# Fitting a minibinder to holo-[acyl-carrier-protein] synthase

This site on streptococcal holo-[acyl-carrier-protein] synthase posed a problem of mixed chemistry. Aromatic and aliphatic side chains lay among lysines, arginine and acidic residues, so a binder had to cover greasy surface while accommodating charges of both signs. All structures and binding changes described here came from a prediction model's assessment of each variant, and none was measured.

Target sequence: MIIGHGIDIESISSITEIYLKKPRFAEKVLTAAEMERFHSLNQRKQMEYLAGRWSAKEAFSKAMGTGIGKLSFLDIEFLNDSKGAPFCSKSPFPGKVWVSISHTGDLAQASIILEENHEEEPT

Starting minibinder, 85 residues: SPRPAYATVLAEGDDPEKDEIIRMEDIPVDENGEVTEEKKDEVIEEGKRLAVEKGAKRVTVYIKKDGKLKEIKEIEITEEDYENQ

Predicted starting complex, target first:
Amino acid sequence: MIIGHGIDIESISSITEIYLKKPRFAEKVLTAAEMERFHSLNQRKQMEYLAGRWSAKEAFSKAMGTGIGKLSFLDIEFLNDSKGAPFCSKSPFPGKVWVSISHTGDLAQASIILEENHEEEPT
Amino acid sequence: SPRPAYATVLAEGDDPEKDEIIRMEDIPVDENGEVTEEKKDEVIEEGKRLAVEKGAKRVTVYIKKDGKLKEIKEIEITEEDYENQ
């Protein structure tokens, strides 16, 4: 059963500006594994990656509907599978987390679907 | 009607490992989807209160507009701020 969904759109240039002024921002958004991948990328791809992960974690927050101070972005992790598609490897949500991340021009966007694990799901 | 806004609060202290991002949801907007100056002031004060609660020394508040995170205030936390808690 789908119990939540969220979408978020983020300006890559806005995230870039924040990062250049405060690089520690990335350390509070990206997990250790995400940060490892981030450091392997060139600068342009780093900003796309950071903006994409920020957008996905914002969308996750919207899907969860959590209040102030209840969600740390470091508790949410999105890695890439062998085909390069993002997947949720860690989250505070006990069910399935479906993620899609896309870039176009100066925009990154993400979609999150939260699905409760339920073997009796109607068909 | 326009959806509520979100604010992002970056709370920073002497130990960078204890820095935090705090989200503030359901921020009211006017009929144009804009956060009013009065409401921005309320968000800034609440962000400061939360940062003080976590022992921070600096707080930066961002509000998202048209898909862009915009810094609206950066505040150094003072001894008076802690004493008024």
């Amino acid at each position: 059963m789908i119990i939540g969904h969220g979408i978020d759109i983020e300006s890559i240039s806005s995230i870039t500006e924040i990062y250049l002024k405060k690089p520690r921002f990335a350390e509070k958004v990206l997990t250790a594994a995400e940060m490892e991948r981030f450091h392997s990328l060139n600068q342009r791809k780093q900003m796309e990656y950071l903006a994409g992960r920020w957008s996905a974690k914002e969308a996750f927050s919207k899907a969860m509907g959590t209040g102030i101070g209840k969600l740390s972005f470091l508790d949410i992790e999105f890695l890439n599978d062998s085909k390069g598609a993002p997947f949720c490897s860690k989250s505070p949500f006990p069910g399935k987390v479906w993620v899609s991340i896309s870039h176009t021009g100066d925009l990154a966007q993400a979609s999150i679907i939260l699905e409760e694990n339920h073997e009796e799901e109607p068909t | 009607s326009p959806r509520p806004a979100y604010a992002t609060v970056l709370a920073e202290g002497d130990d960078p490992e204890k820095d935090e991002i705090i989200r503030m949801e359901d921020i009211p907007v006017d009929e144009n989807g804009e956060v009013t100056e009065e409401k921005k002031d309320e968000v800034i004060e609440e962000g400061k209160r939360l940062a003080v609660e976590k022992g921070a020394k600096r707080v930066t508040v961002y509000i998202k507009k048209d898909g862009k995170l915009k810094e609206i205030k950066e505040i150094e936390i003072t001894e008076e701020d802690y004493e008024n808690q």

Each trial made substitutions in the binder and was compared with the template, the best design up to that point.

## The loops and the edges of the sheet

The first trial made p.Gly13Asp in a loop where the glycine only grazed target Arg24. Predicted affinity was essentially unchanged, so the starting design remained the template. Asp13 formed a backbone hydrogen bond to Arg24 but no salt bridge, perhaps because its side chain was too short.

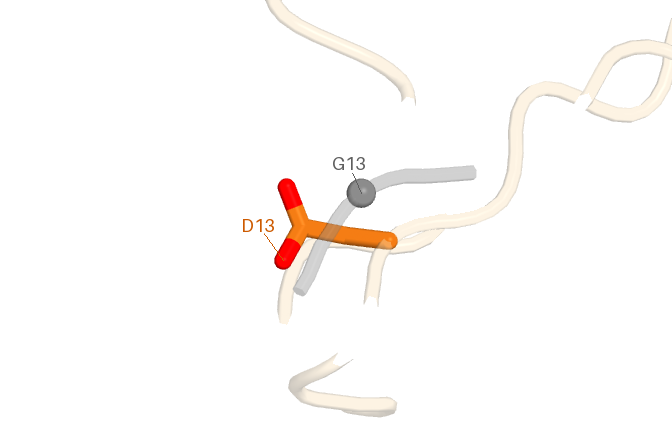
The site of p.Gly13Asp, with no target residue near enough to draw; close-ups show old side chains in gray, new ones in orange and target residues in blue. Only one of the repeated predictions is pictured each time, with dashes for its possible hydrogen bonds; some don't hold up in repeat predictions, and the text doesn't count them.

Next, p.Pro16Glu was paired with p.Lys64Tyr. The loop proline had made a backbone hydrogen bond to target Lys28, while Lys64, on strand 3, formed salt bridges with target Asp8 and Glu10 and hydrogen-bonded to the Ile9 backbone. The variant ranked far worse. The model could not place it reliably, leaving no contacts from which to assign blame.

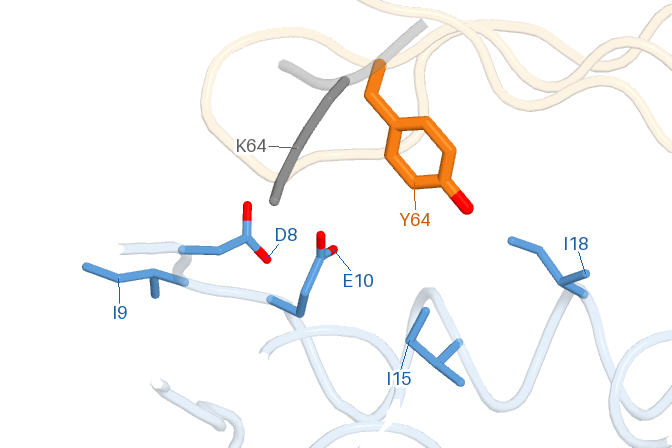
The p.Lys64Tyr substitution with target Asp8, Ile9, Glu10, Ile15 and Ile18.

Another trial combined p.Gly67Ala and p.Glu71Asp. Gly67 had shared a backbone hydrogen bond with target Ser11, and Glu71 a salt bridge with target Lys21. The ranking held level, and neither was kept. Ala67 preserved the hydrogen bond and packed against target Ile9, while the shorter Asp71 lost its bridge. The binder also shifted, and its gains and losses may have cancelled.

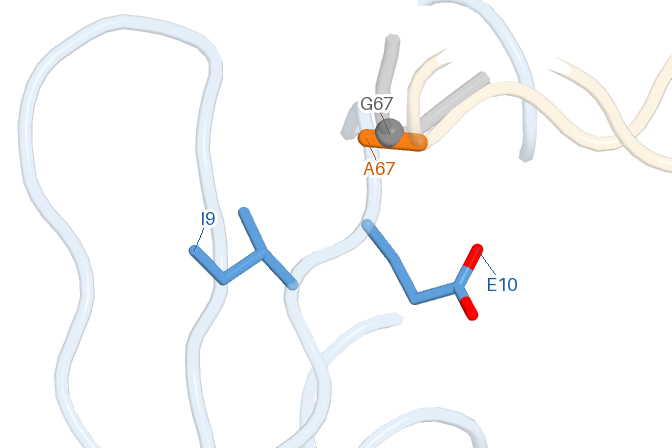
The p.Gly67Ala substitution beside target Ile9 and Glu10.

In the trial of p.Lys18Tyr and p.Met24Ser, the lysine had lacked a stable partner, whereas the methionine had rested against target Ile68. The modelled interface deteriorated. Tyr18 found no partner either, and Ser24 only brushed target Glu58 and Ile68. Lost hydrophobic cover was a plausible cause, though untested on its own.

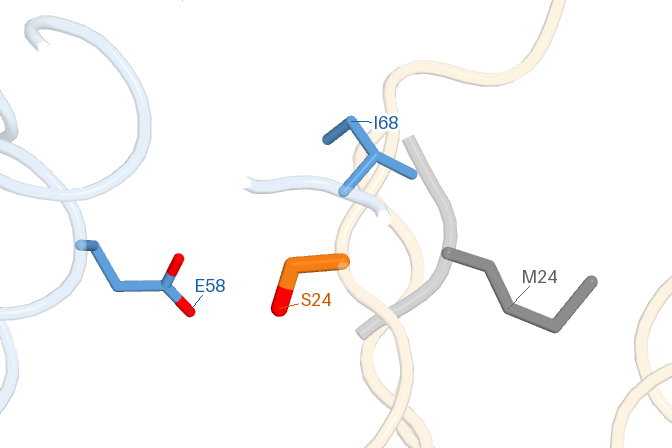
The p.Met24Ser substitution with target Glu58 and Ile68.

## The hydrophobic center and its polar border

The substitutions p.Lys54Asn and p.Leu69Met changed a helix residue with no lasting target contact and a strand 4 leucine lying against target Ile18 and Trp54. This design was predicted to bind more tightly and became the template. Met69 retained the packing and added a backbone hydrogen bond to target Ser14, and binder Gly13 gained one to Arg24. Flexible methionine may have fitted better, although an indirect effect of Asn54, still without a partner, remained possible.

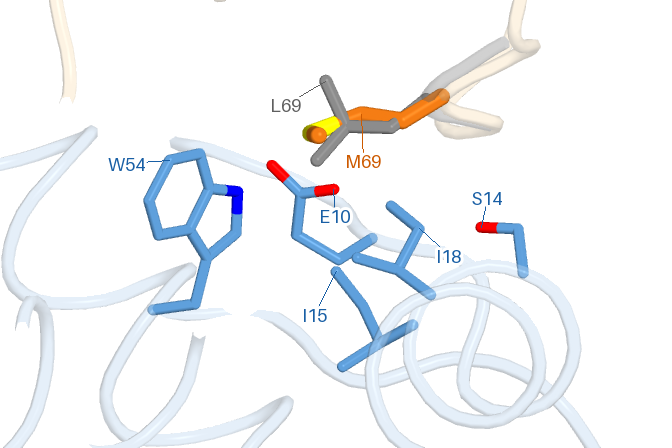
The p.Leu69Met substitution among target Glu10, Ser14, Ile15, Ile18 and Trp54.

Then came p.Pro16Leu with p.Lys64Val. Pro16 now leaned on target Arg24, and Lys64 still engaged target Asp8, Ile9 and Glu10, though near the like charge of target Lys62. Predicted affinity decreased sharply. Again no dependable binding arrangement emerged, and because the same two positions had changed together, their effects stayed entangled.

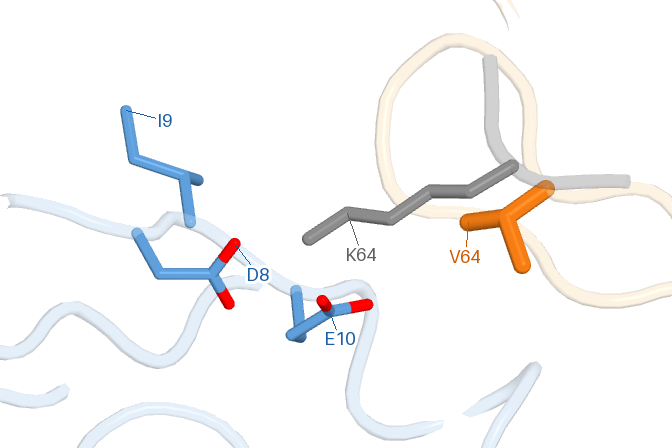
The p.Lys64Val substitution with target Asp8, Ile9 and Glu10.

On its own, p.Asp15Glu lengthened a loop residue that scarcely reached target Arg24. The design ranked about the same and was set aside. Glu15 remained just as marginal, suggesting that this position was poorly placed for an ion pair.

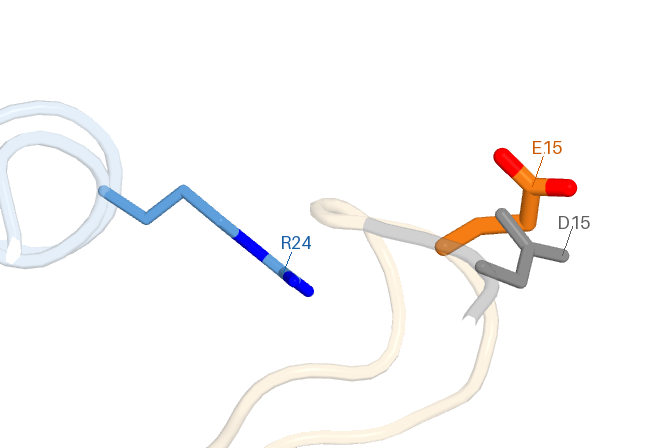
The p.Asp15Glu substitution near target Arg24.

A further trial joined p.Arg23Lys to p.Met69Arg. Arg23, on strand 2, had bridged to target Glu58 and packed against Phe73, while Met69 contacted target Ser14, Ile18 and Trp54. The pair was expected to reduce affinity. Lys23 exchanged its contacts for target Gly69 and Leu71, and Arg69 kept the packing while bridging to target Glu10 and Glu58. Binder Tyr6 and Thr8 lost their packing, so the new ion pairs apparently did not repay the wider disturbance.

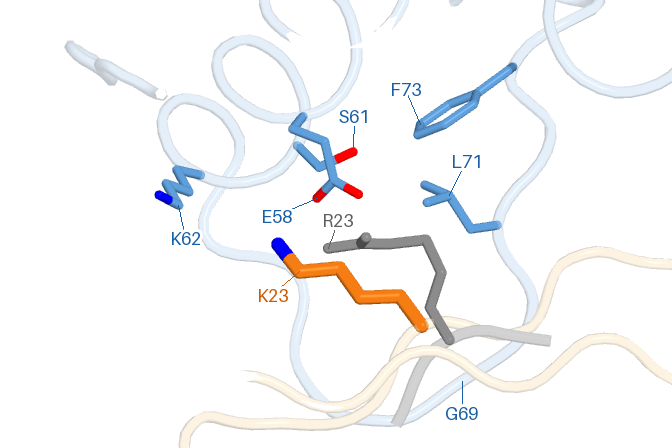
The p.Arg23Lys substitution with target Glu58, Ser61, Lys62, Gly69, Leu71 and Phe73.

## The basic rim and the aromatic patch

On strand 4, p.Glu74Asp shortened a side chain that formed salt bridges with target Lys21 and Lys22. The modelled interface was no better or worse, and the template stood. Asp74 held only Lys21, implying that the bridge to Lys22 was dispensable.

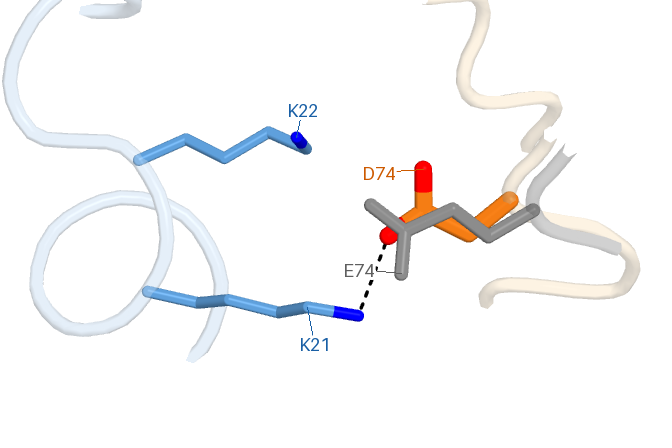
The p.Glu74Asp substitution with target Lys21 and Lys22.

Together, p.Gly13Trp and p.Asp15Tyr replaced the glycine whose backbone bonded to target Arg24 and the aspartate that skimmed it. The result ranked worse. Neither ring settled against the target, and binder Pro16 and Arg23 also lost contacts. The added bulk may have disturbed the loop without burying any useful surface.

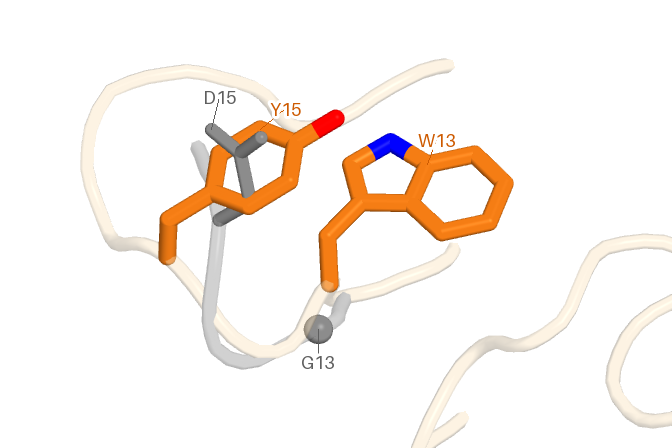
The p.Gly13Trp and p.Asp15Tyr substitutions, with the old binder overlaid on the new pose and no target residue near enough to draw.

On strand 1, p.Thr8Phe replaced a small polar residue lying against target Trp54. Predicted affinity increased, and the substitution was carried forward. Phe8 packed against both Trp54 and target Glu58, while binder Glu25 gained contact with target Ile68. The larger ring probably covered this nonpolar surface more fully, and with only one change the benefit could be assigned to it.

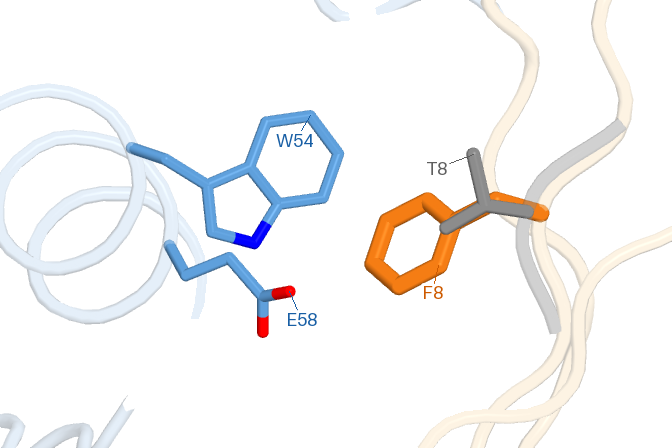
The p.Thr8Phe substitution with target Trp54 and Glu58.

The following trial introduced p.Leu10Trp and p.Pro16Lys. The leucine had touched target Lys22, and the proline target Arg24 and Lys28. The modelled interface improved, and both entered the template. Trp10 spread across target Lys22, Arg24, Phe25 and Lys28, while Lys16 kept the Arg24 packing and bridged to target Glu27. An indole suits the long aliphatic stems of basic residues, but either substitution could have supplied the gain.

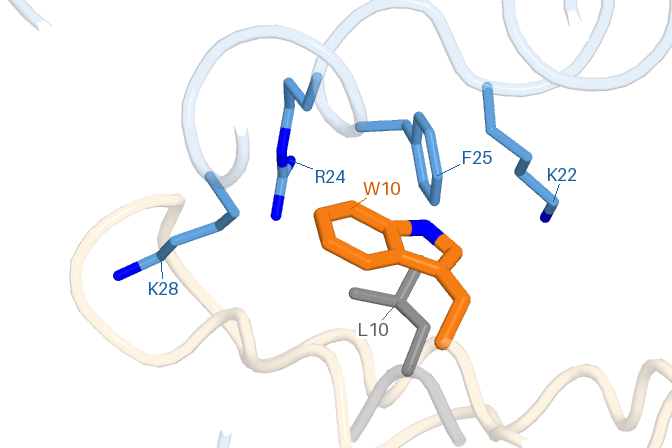
The p.Leu10Trp substitution with target Lys22, Arg24, Phe25 and Lys28.

With p.Glu12Met and p.Arg23Leu, two charged residues became hydrophobic. Glu12 had paired with target Lys22, and Arg23 now lay against target Gly67 with a backbone hydrogen bond to Gly69. The variant was predicted to bind much more weakly. Met12 made only glancing contact with target Arg24, as did Leu23 with target Glu58 and Ile68. Polar interactions seemed to have been surrendered for very little packing.

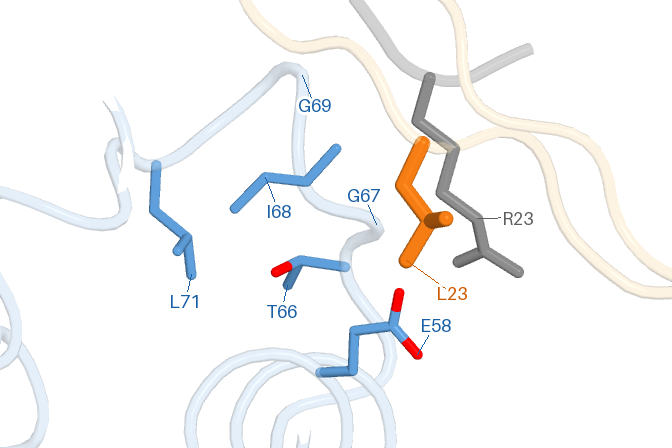
The p.Arg23Leu substitution with target Glu58, Thr66, Gly67, Ile68, Gly69 and Leu71.

Charges were reversed by p.Glu71Arg and p.Glu74Lys. Both glutamates had bridged to target Lys21, and Glu74 also to Lys22. The modelled interface deteriorated severely. Arg71 sat near the positive Lys21, and Lys74 had no consistent partner. Since each position had tolerated aspartate, charge probably mattered more here than length.

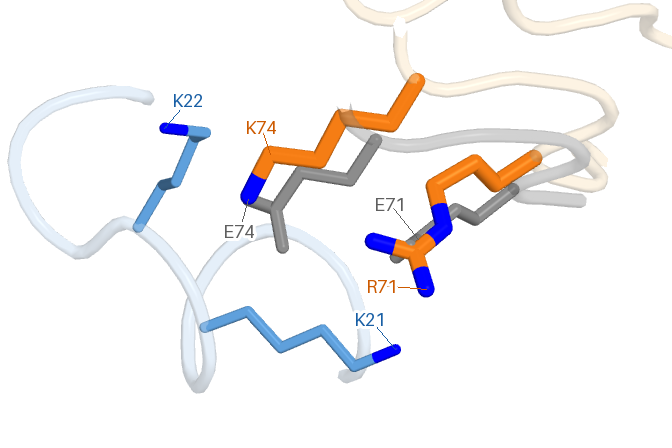
The p.Glu71Arg and p.Glu74Lys substitutions with target Lys21 and Lys22.

## Charged contacts around the sheet

The pair p.Val9Leu and p.Gly13Glu altered a strand 1 valine without a regular target contact and the glycine, once more just grazing target Arg24. The combination was expected to enhance affinity and became the template. Leu9 still had no partner, but Glu13 formed the salt bridge to Arg24 that aspartate had missed. Its longer reach was a likely explanation, although binder Tyr6 and Phe8 also repacked and Leu9 may have contributed.

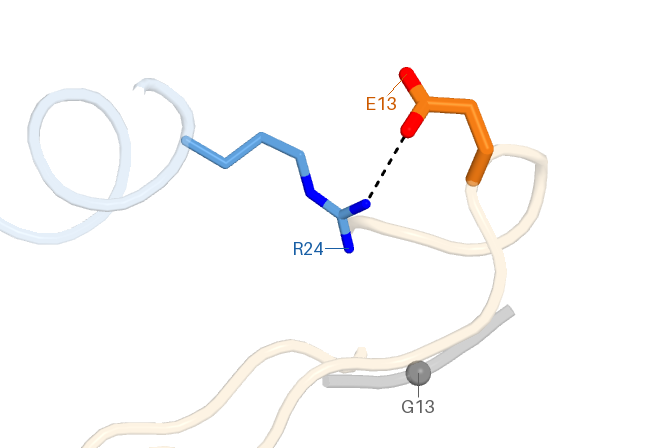
The p.Gly13Glu substitution with target Arg24, the old binder overlaid on the new pose.

Alone, p.Lys64Glu reversed the charge of the residue bonded to target Asp8, Ile9 and Glu10. Predicted affinity barely moved, and lysine was retained. Glu64 lost those bonds and sat near the like-charged Glu10, so the contacts did not explain the outcome. Losing these salt bridges alone therefore seemed unlikely to account for the earlier collapses involving position 64.

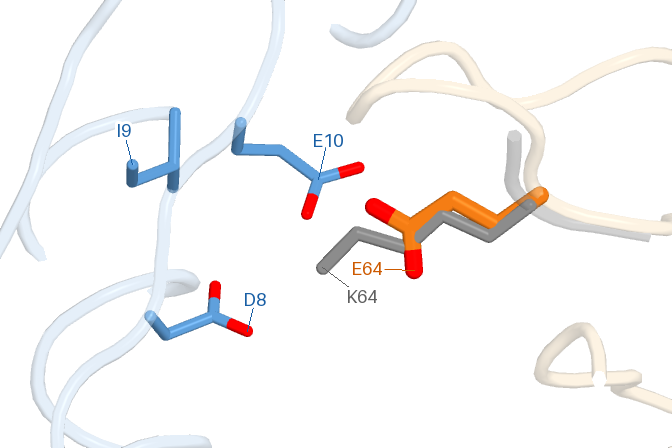
The p.Lys64Glu substitution with target Asp8, Ile9 and Glu10.

In the trial of p.Glu13Gln and p.Arg23His, the glutamate had paired with target Arg24, and the arginine had packed against target Ile68 and bonded to the Gly69 backbone. The design ranked worse. Neutral Gln13 lost hold of the target, while His23 packed against target Trp54, Ile68 and Phe73 without the backbone bond. Binder Lys16 also lost its bridge to target Glu27. The extra packing seemingly failed to offset these polar losses.

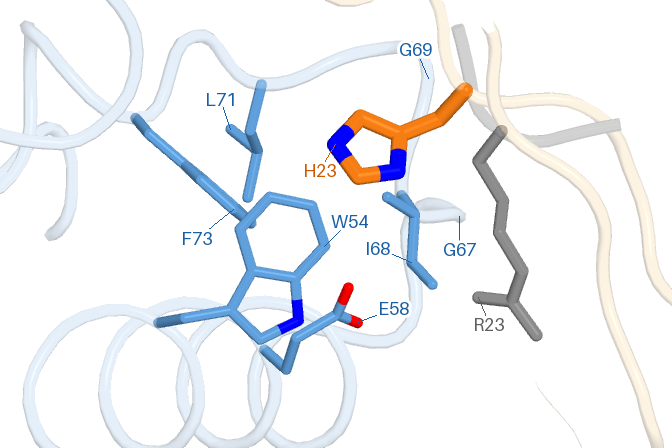
The p.Arg23His substitution with target Trp54, Glu58, Gly67, Ile68, Gly69, Leu71 and Phe73.

## The interface as a whole

The best design carried p.Thr8Phe, p.Val9Leu, p.Leu10Trp, p.Gly13Glu, p.Pro16Lys, p.Lys54Asn and p.Leu69Met. It ranked far better than the start, with a confidently predicted interface.

Final sequence: SPRPAYAFLWAEEDDKEKDEIIRMEDIPVDENGEVTEEKKDEVIEEGKRLAVENGAKRVTVYIKKDGKMKEIKEIEITEEDYENQ

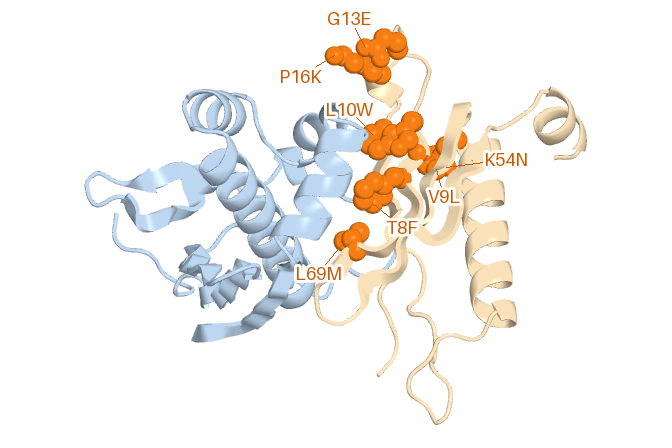
The final complex, with the target in pale blue, the binder in pale orange and side chains that differ from the start as orange spheres.

The predictions favored a large nonpolar center. Binder Tyr6, Phe8, Trp10, Ile21, Tyr62 and Met69 together covered target Ile18, Phe25, Trp54 and Leu71, with the clearest evidence supporting an aromatic ring at position 8. Backbone hydrogen bonds from binder Ile21, Arg23 and Gly67 to target Leu71, Gly69 and Ser11 secured the edges.

Around that center, the model preferred complementary charges: glutamate at binder position 13 for target Arg24, acids at 71 and 74 near target Lys21, and lysine at 16 for target Glu27. Arginine at 23 appeared worth keeping, since every variant replacing it ranked worse, though each carried a second substitution. The salt bridges of binder Lys64 counted for little in the ranking.

The predictions argued against positive charge opposite target Lys21 and Lys22, bulky rings at binder positions 13 and 15 together, and trading established polar contacts for hydrophobic side chains that hardly reach the target.